# A nanobody against a Bradyrhizobium helix-turn-helix protein

An asparagine in a loop just beyond a helix is the landmark of this site, and the nanobody's CDR3 gathers around it. The target is a helix-turn-helix protein from Bradyrhizobium, possibly a single domain of it. All structures and binding effects here are computed predictions, not experimental measurements.

Target: MKAKSKSRIDGYVGARIRQSRVALNLNQEQLAKALGISFQQIQNYEKGANGVSAVRLFDICKILNVSLASMFPQDRSESSPRALTHFPADNRTNAA

Starting nanobody: EVQLVESGGGLVQAGGSLRLSCVASGIKDFSPILAWYRQPPGNERDWVATIIDDSTNYADSVKGRFTVSRDNAKNTLYLQMNSLEPEDTATYYCWDNLRKIWGQGTLVTVSS

Structure prediction before any mutation:
Amino acid sequence: MKAKSKSRIDGYVGARIRQSRVALNLNQEQLAKALGISFQQIQNYEKGANGVSAVRLFDICKILNVSLASMFPQDRSESSPRALTHFPADNRTNAA
Amino acid sequence: EVQLVESGGGLVQAGGSLRLSCVASGIKDFSPILAWYRQPPGNERDWVATIIDDSTNYADSVKGRFTVSRDNAKNTLYLQMNSLEPEDTATYYCWDNLRKIWGQGTLVTVSS
Repeated sequence: MKAKSKSRIDGYVGARIRQSRVALNLNQEQLAKALGISFQQIQNYEKGANGVSAVRLFDICKILNVSLASMFPQDRSESSPRALTHFPADNRTNAA
Repeated sequence: EVQLVESGGGLVQAGGSLRLSCVASGIKDFSPILAWYRQPPGNERDWVATIIDDSTNYADSVKGRFTVSRDNAKNTLYLQMNSLEPEDTATYYCWDNLRKIWGQGTLVTVSS
């Protein structure tokens, strides 16, 4: 991942953090308080303006109780007969 | 096995109050994140309130009338519902986010 140019992965991760938080009906201040960081840092993570360190992302996932893998694009079986019992990509849908 | 059991529902007149309880069994500690949802007759389940540790958030339709709280020593989540309106009629469910489980629901009916 590129460190400073805002990357597609940083944007994806930020959107997934937002989706997971909104799904729990938490506002950004509540998530920030639970992590011990500023509201502005959460806002920047969710916009993809700042990359999220691995340690910080682990803590976010633990608090929200979501898998770390769910924060990244899923590419299993993309080459496969997707019909093999599964379907859609990500089950995170509340990215409003 | 882990179960959540809601109680305290019933029939109440508009303007009245009820206190719902959700008791967890089979665990030592509740999730840090707990929530109340409700399902009005013939409708989808709607969010009511969430608590994370001691911080609360509410749906706009219940702000100022409902209060969520928790008693970790008793593994119990509460919903105090005041100034009830007929539109609050629903089956109320609690949600434990750590375990991804719902309770069985308790019916609240508010008559005019």

Numbering runs sequentially along each chain, without an antibody scheme. The landmark is target N65, next to the helical I63 and L64. CDR2 lies along another stretch of the target, from L24 through the N25–N27 loop to the helix bearing Q30, K33 and A34. Each step makes a substitution in the parent, the best nanobody so far.

## CDR2 at the N25 loop

Introduce N57F and the prediction is a large decline in binding. Binder N57 hydrogen-bonds to the backbone of target N25. Phenylalanine is bulkier and has no polar group to make that bond, which may be why no reliable complex emerges.

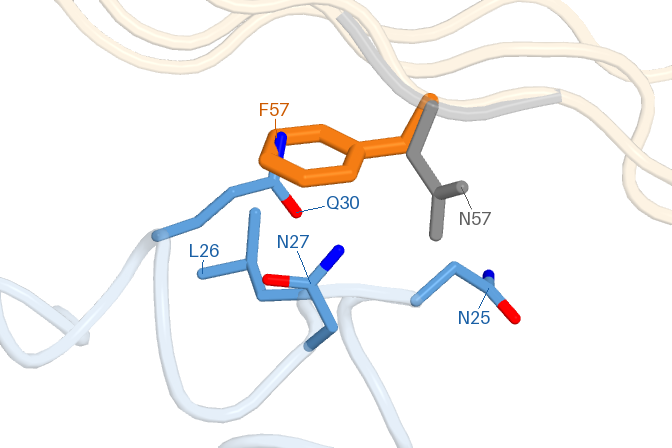
N57F laid onto the parent's pose near target N25, L26, N27 and Q30, with the old side chain gray, the new one orange and target residues blue. Dashes in these pictures mark polar contacts in a single prediction; the text counts only contacts that most of the models share.

## CDR3 around N65

Once N97G is in the sequence, predicted affinity is much lower. Binder N97 rests against target L24, hydrogen-bonds to the L64 backbone and uses its own backbone to bond with N65. Glycine removes the side chain and probably loosens the loop, and the variant has no dependable pose.

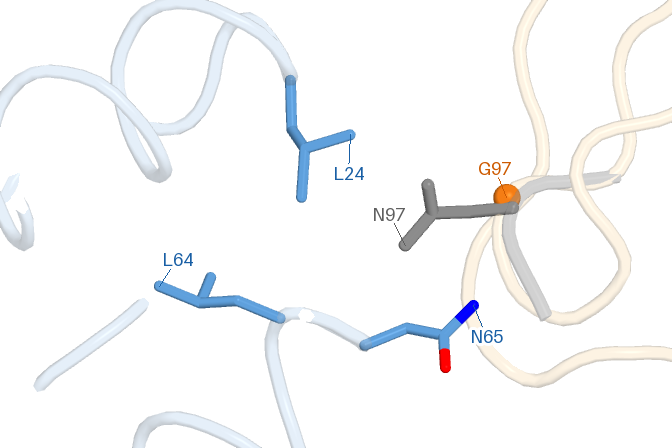
N97G laid onto the parent's pose beside target L24, L64 and N65.

The N97D variant looks, in the model, like a far worse binder than the parent. The backbone bond to target N65 survives, but the L24 and L64 contacts go. The pose shifts, binder K100 loses its bond to N65, and S55 holds target Q30 by backbone instead of side chain. Aspartate matches asparagine in size, so the likely problem is a negative charge replacing a hydrogen-bond donor.

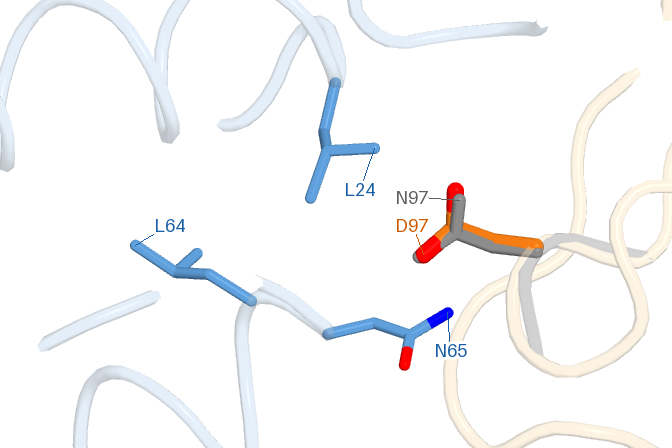
N97D with target L24, L64 and N65, the parent laid onto the new pose.

Carrying N97Y, the binder is expected to attach much less firmly. No credible pose replaces the one in which asparagine meets target L24, L64 and N65. Tyrosine can donate a hydrogen bond, but its ring probably demands too much room.

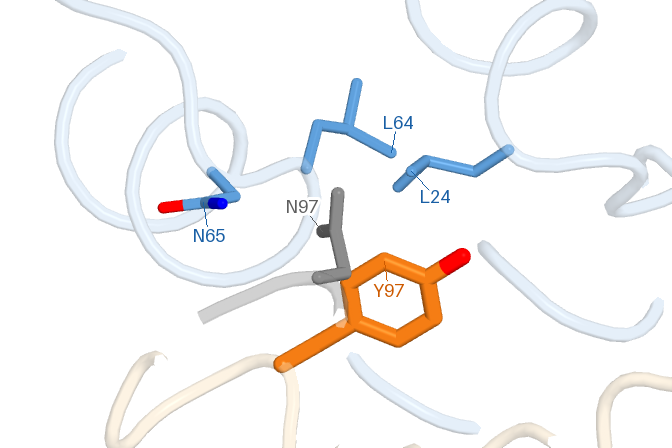
N97Y beside target L24, L64 and N65.

Introduce L98A and predicted binding stays about the same. Binder residue 98 bonds to target N65 through its backbone, which alanine does just as leucine does. The larger side chain appears to add little, and the parent retains it.

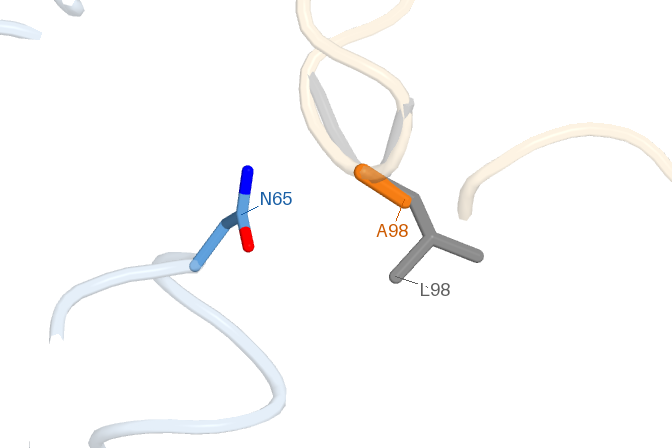
L98A beside target N65, the parent laid onto the new pose.

Once N97Q is in place, computed affinity is lower. Glutamine keeps the L24 contact and the backbone bond to target N65 but misses the L64 backbone. In the shifted pose, binder S55 and K100 also lose their bonds to Q30 and N65. The amide is the same, so the extra methylene seems to spoil the fit.

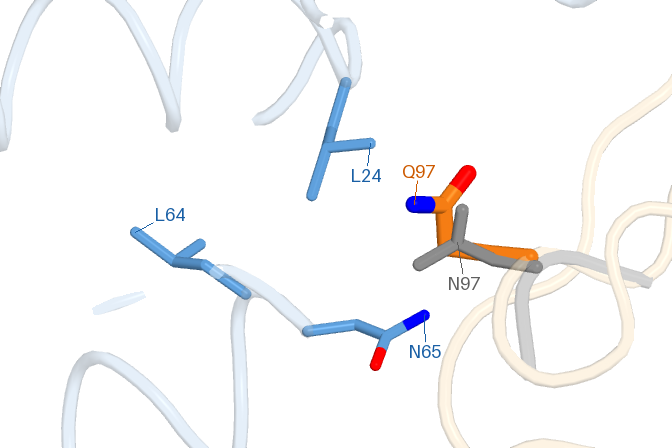
N97Q with target L24, L64 and N65, the parent laid onto the new pose.

## The flanks at A34 and N65

The D53Y variant is predicted to be a better binder than the parent. Binder D53 has no lasting target contact, whereas tyrosine lies against target A34. The pose adjusts, and I33 in CDR1 gains contact with target L64. Alanine's small methyl group leaves a helix surface that an aromatic ring can plausibly cover. This variant becomes the parent.

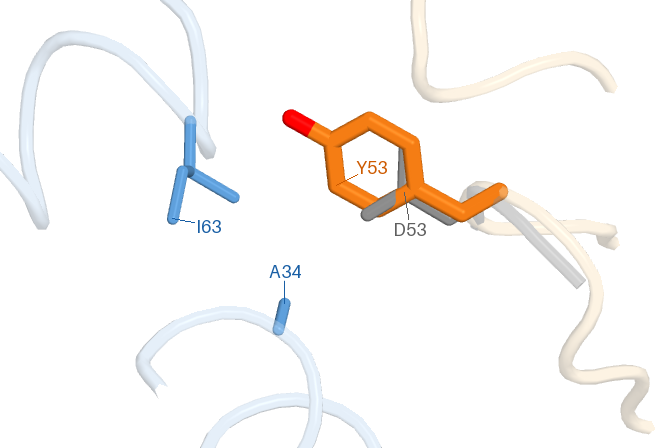
D53Y near target A34 and I63, the parent laid onto the new pose.

Carrying K100R, the binder is modelled to attach about as firmly as before. In this parent, K100 only grazes target N65 and F87. Arginine bonds to the N65 backbone, but the pose moves and binder I33 leaves L64. Gain and loss may cancel, and lysine stays.

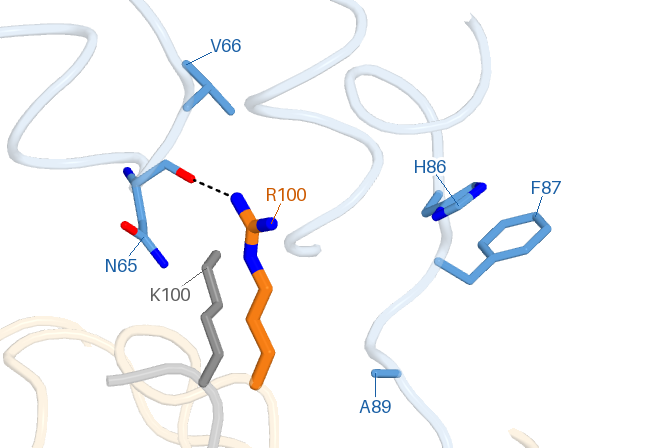
K100R near target N65, V66, H86 and F87.

## CDR2 against Q30

Introduce S55A and the computed result is a decline in binding. Binder S55 bonds to target Q30 through both hydroxyl and backbone, and alanine keeps only the backbone bond. As the pose shifts, binder T56 loses its backbone bond to Q30 and I33 parts from L64. The cost may therefore extend beyond the missing hydroxyl.

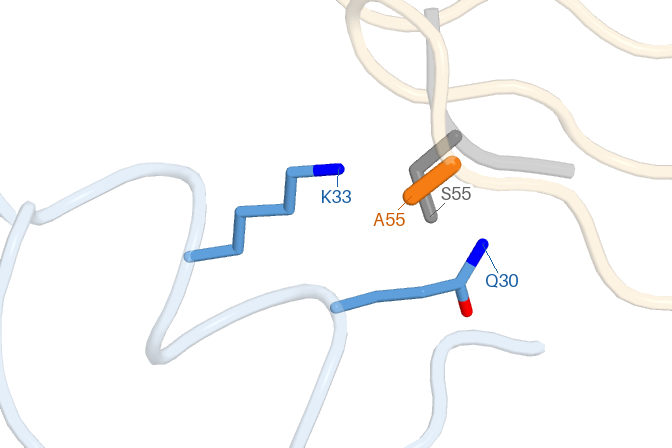
S55A beside target Q30 and K33.

Once T56P is in the sequence, predicted affinity is higher. Proline preserves the backbone bond to target Q30, which it can accept through its carbonyl. The pose shifts, bringing binder T50 against target L26, while the S55 hydroxyl lets go of Q30, so that particular bond seems dispensable. The proline ring may hold CDR2 in a favorable shape. The parent now carries D53Y/T56P.

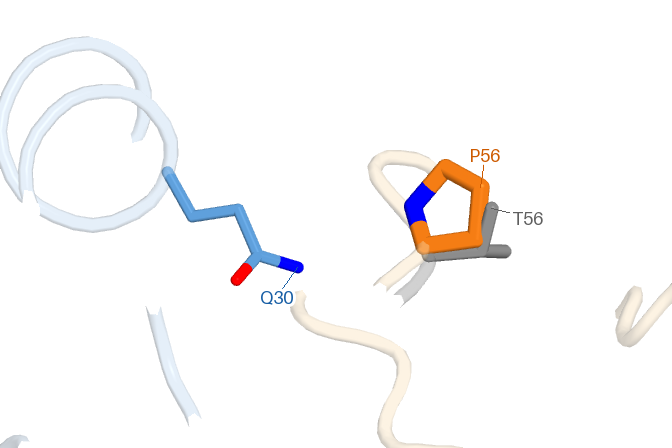
T56P beside target Q30.

The P56L variant looks, by prediction, like a far worse binder than the parent. Proline's backbone bond to target Q30 gives way to no trustworthy pose at all. Leucine has the same carbonyl, and threonine manages without a ring, so the longer branched side chain may fit poorly here.

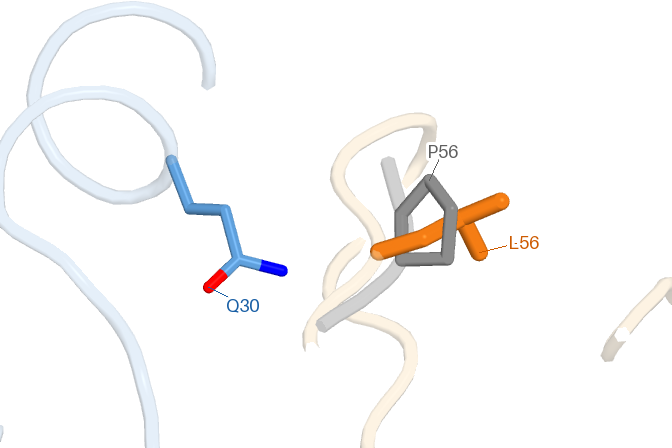
P56L laid onto the parent's pose beside target Q30.

## The CDR1 periphery

Carrying K28E, the binder is expected to attach with much the same firmness. Neither lysine nor glutamate at binder position 28 makes sustained contact with the target, which probably explains why reversing the charge matters so little. The parent is unchanged.

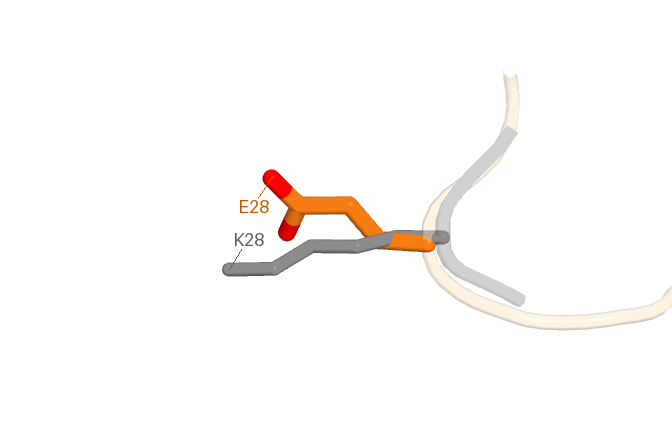
K28E, with the parent laid onto the new pose and no target residue close enough to draw.

## The surface around L24

Introduce N97Q into the present parent and predicted binding falls sharply. This time glutamine reproduces asparagine's contacts with target L24, L64 and N65, so the contacts do not explain the result. The longer side chain may reach the same partners only with strain.

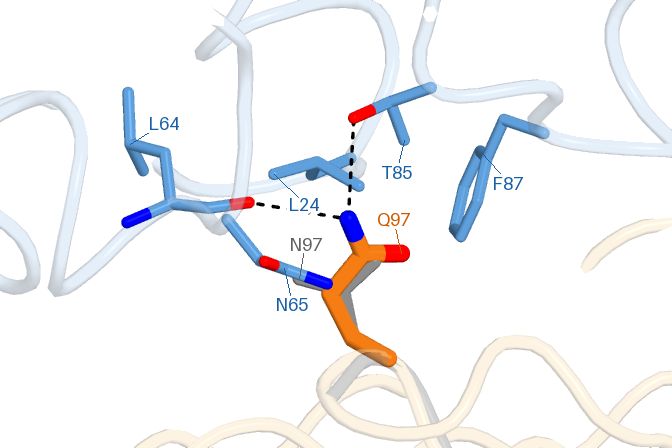
N97Q with target L24, L64 and N65, the parent laid onto the new pose.

Once T50L is present, modelled affinity is much lower. Binder T50 hydrogen-bonds to the backbone of target L24 and nestles against L26. Leucine is larger and lacks the hydroxyl, and the complex cannot be placed with confidence.

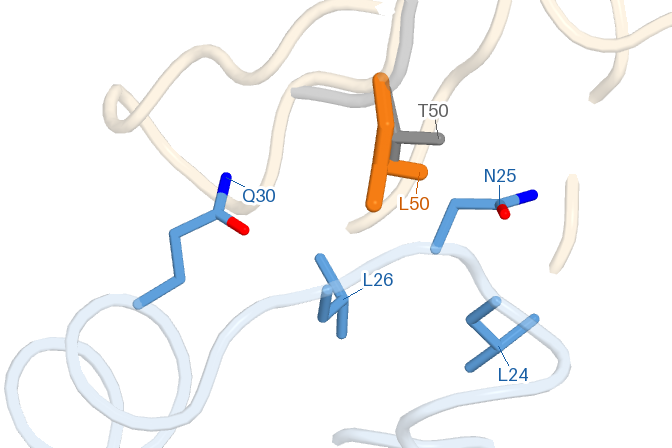
T50L laid onto the parent's pose near target L24, N25, L26 and Q30.

The T50Q variant is predicted to bind far worse than the parent. Glutamine could in principle donate threonine's bond to target L24, yet it too yields no convincing pose. Taken with leucine, this suggests that the space beside L24 and L26 needs a short side chain, and polarity alone is insufficient.

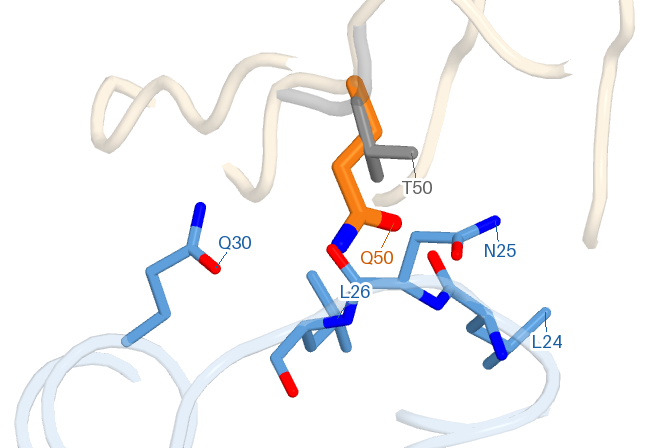
T50Q laid onto the parent's pose near target L24, N25, L26 and Q30.

## Returning to A34 and N65

Carrying Y53N, the binder is expected to attach much less firmly. The pose shifts, and asparagine merely brushes target A34 where tyrosine sits against it. Like the original aspartate, it is probably too short and polar to cover this surface.

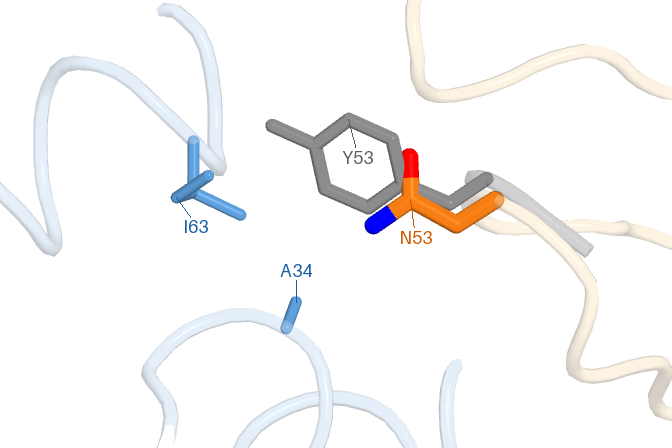
Y53N near target A34 and I63.

Introduce K100R into this parent and there is essentially no predicted shift in binding. Arginine again turns a glancing contact with target N65 into a hydrogen bond to its backbone, this time with no loss elsewhere. That bond appears to be worth little, and lysine remains.

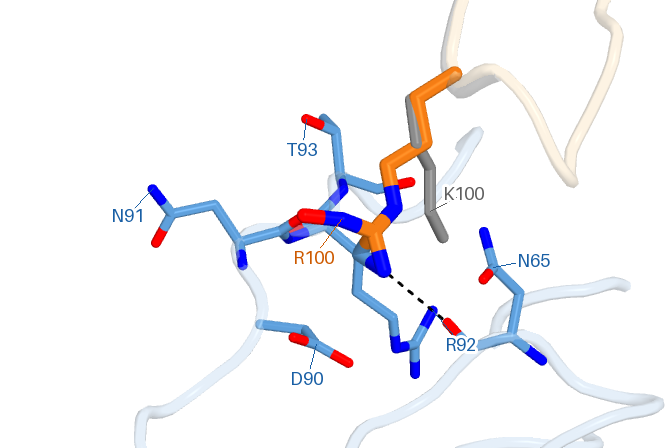
K100R near target N65, D90, N91 and R92, the parent laid onto the new pose.

## The assembled interface

The best design overall is D53Y/T56P. It is predicted to bind far better than the starting nanobody, with a confidently modelled interface.

Final nanobody: EVQLVESGGGLVQAGGSLRLSCVASGIKDFSPILAWYRQPPGNERDWVATIIYDSPNYADSVKGRFTVSRDNAKNTLYLQMNSLEPEDTATYYCWDNLRKIWGQGTLVTVSS

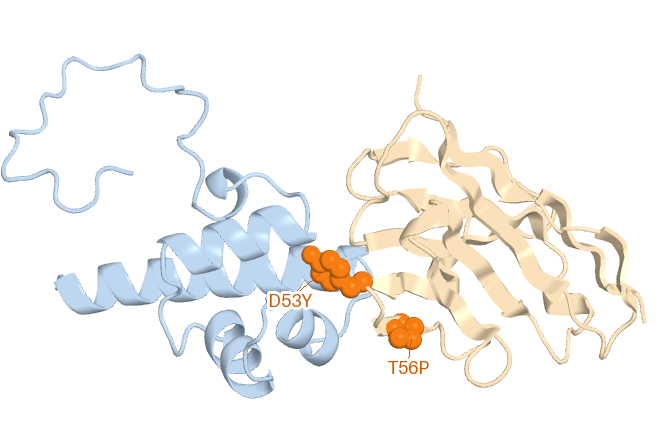
The whole final complex, with the target pale blue, the binder pale orange and the side chains of D53Y and T56P as orange spheres.

## What this target asks of a binder

The predictions favor short polar side chains facing the target's backbone: binder T50 at L24, N57 at N25 and N97 at L64. Asparagine 97 outperforms every replacement tried, whether smaller, longer, aromatic or charged.

Along the Q30–A34 helix, they favor an aromatic ring at binder position 53, serine over alanine at 55 and proline at 56. Nonpolar contacts from binder I33 to target L64, W47 to N25, and I52 to L26, Q30 and A34 complete the interface, though these positions are not varied. Binder positions 28, 98 and 100 tolerate the substitutions tried without benefiting from them.

The changes the predictions disfavor are added bulk at 50, 57 or 97, leucine at 56 and a short polar residue at 53. Overall, they favor a binder that covers the surface at target A34 while keeping its small hydrogen-bonding side chains close to the target's backbone.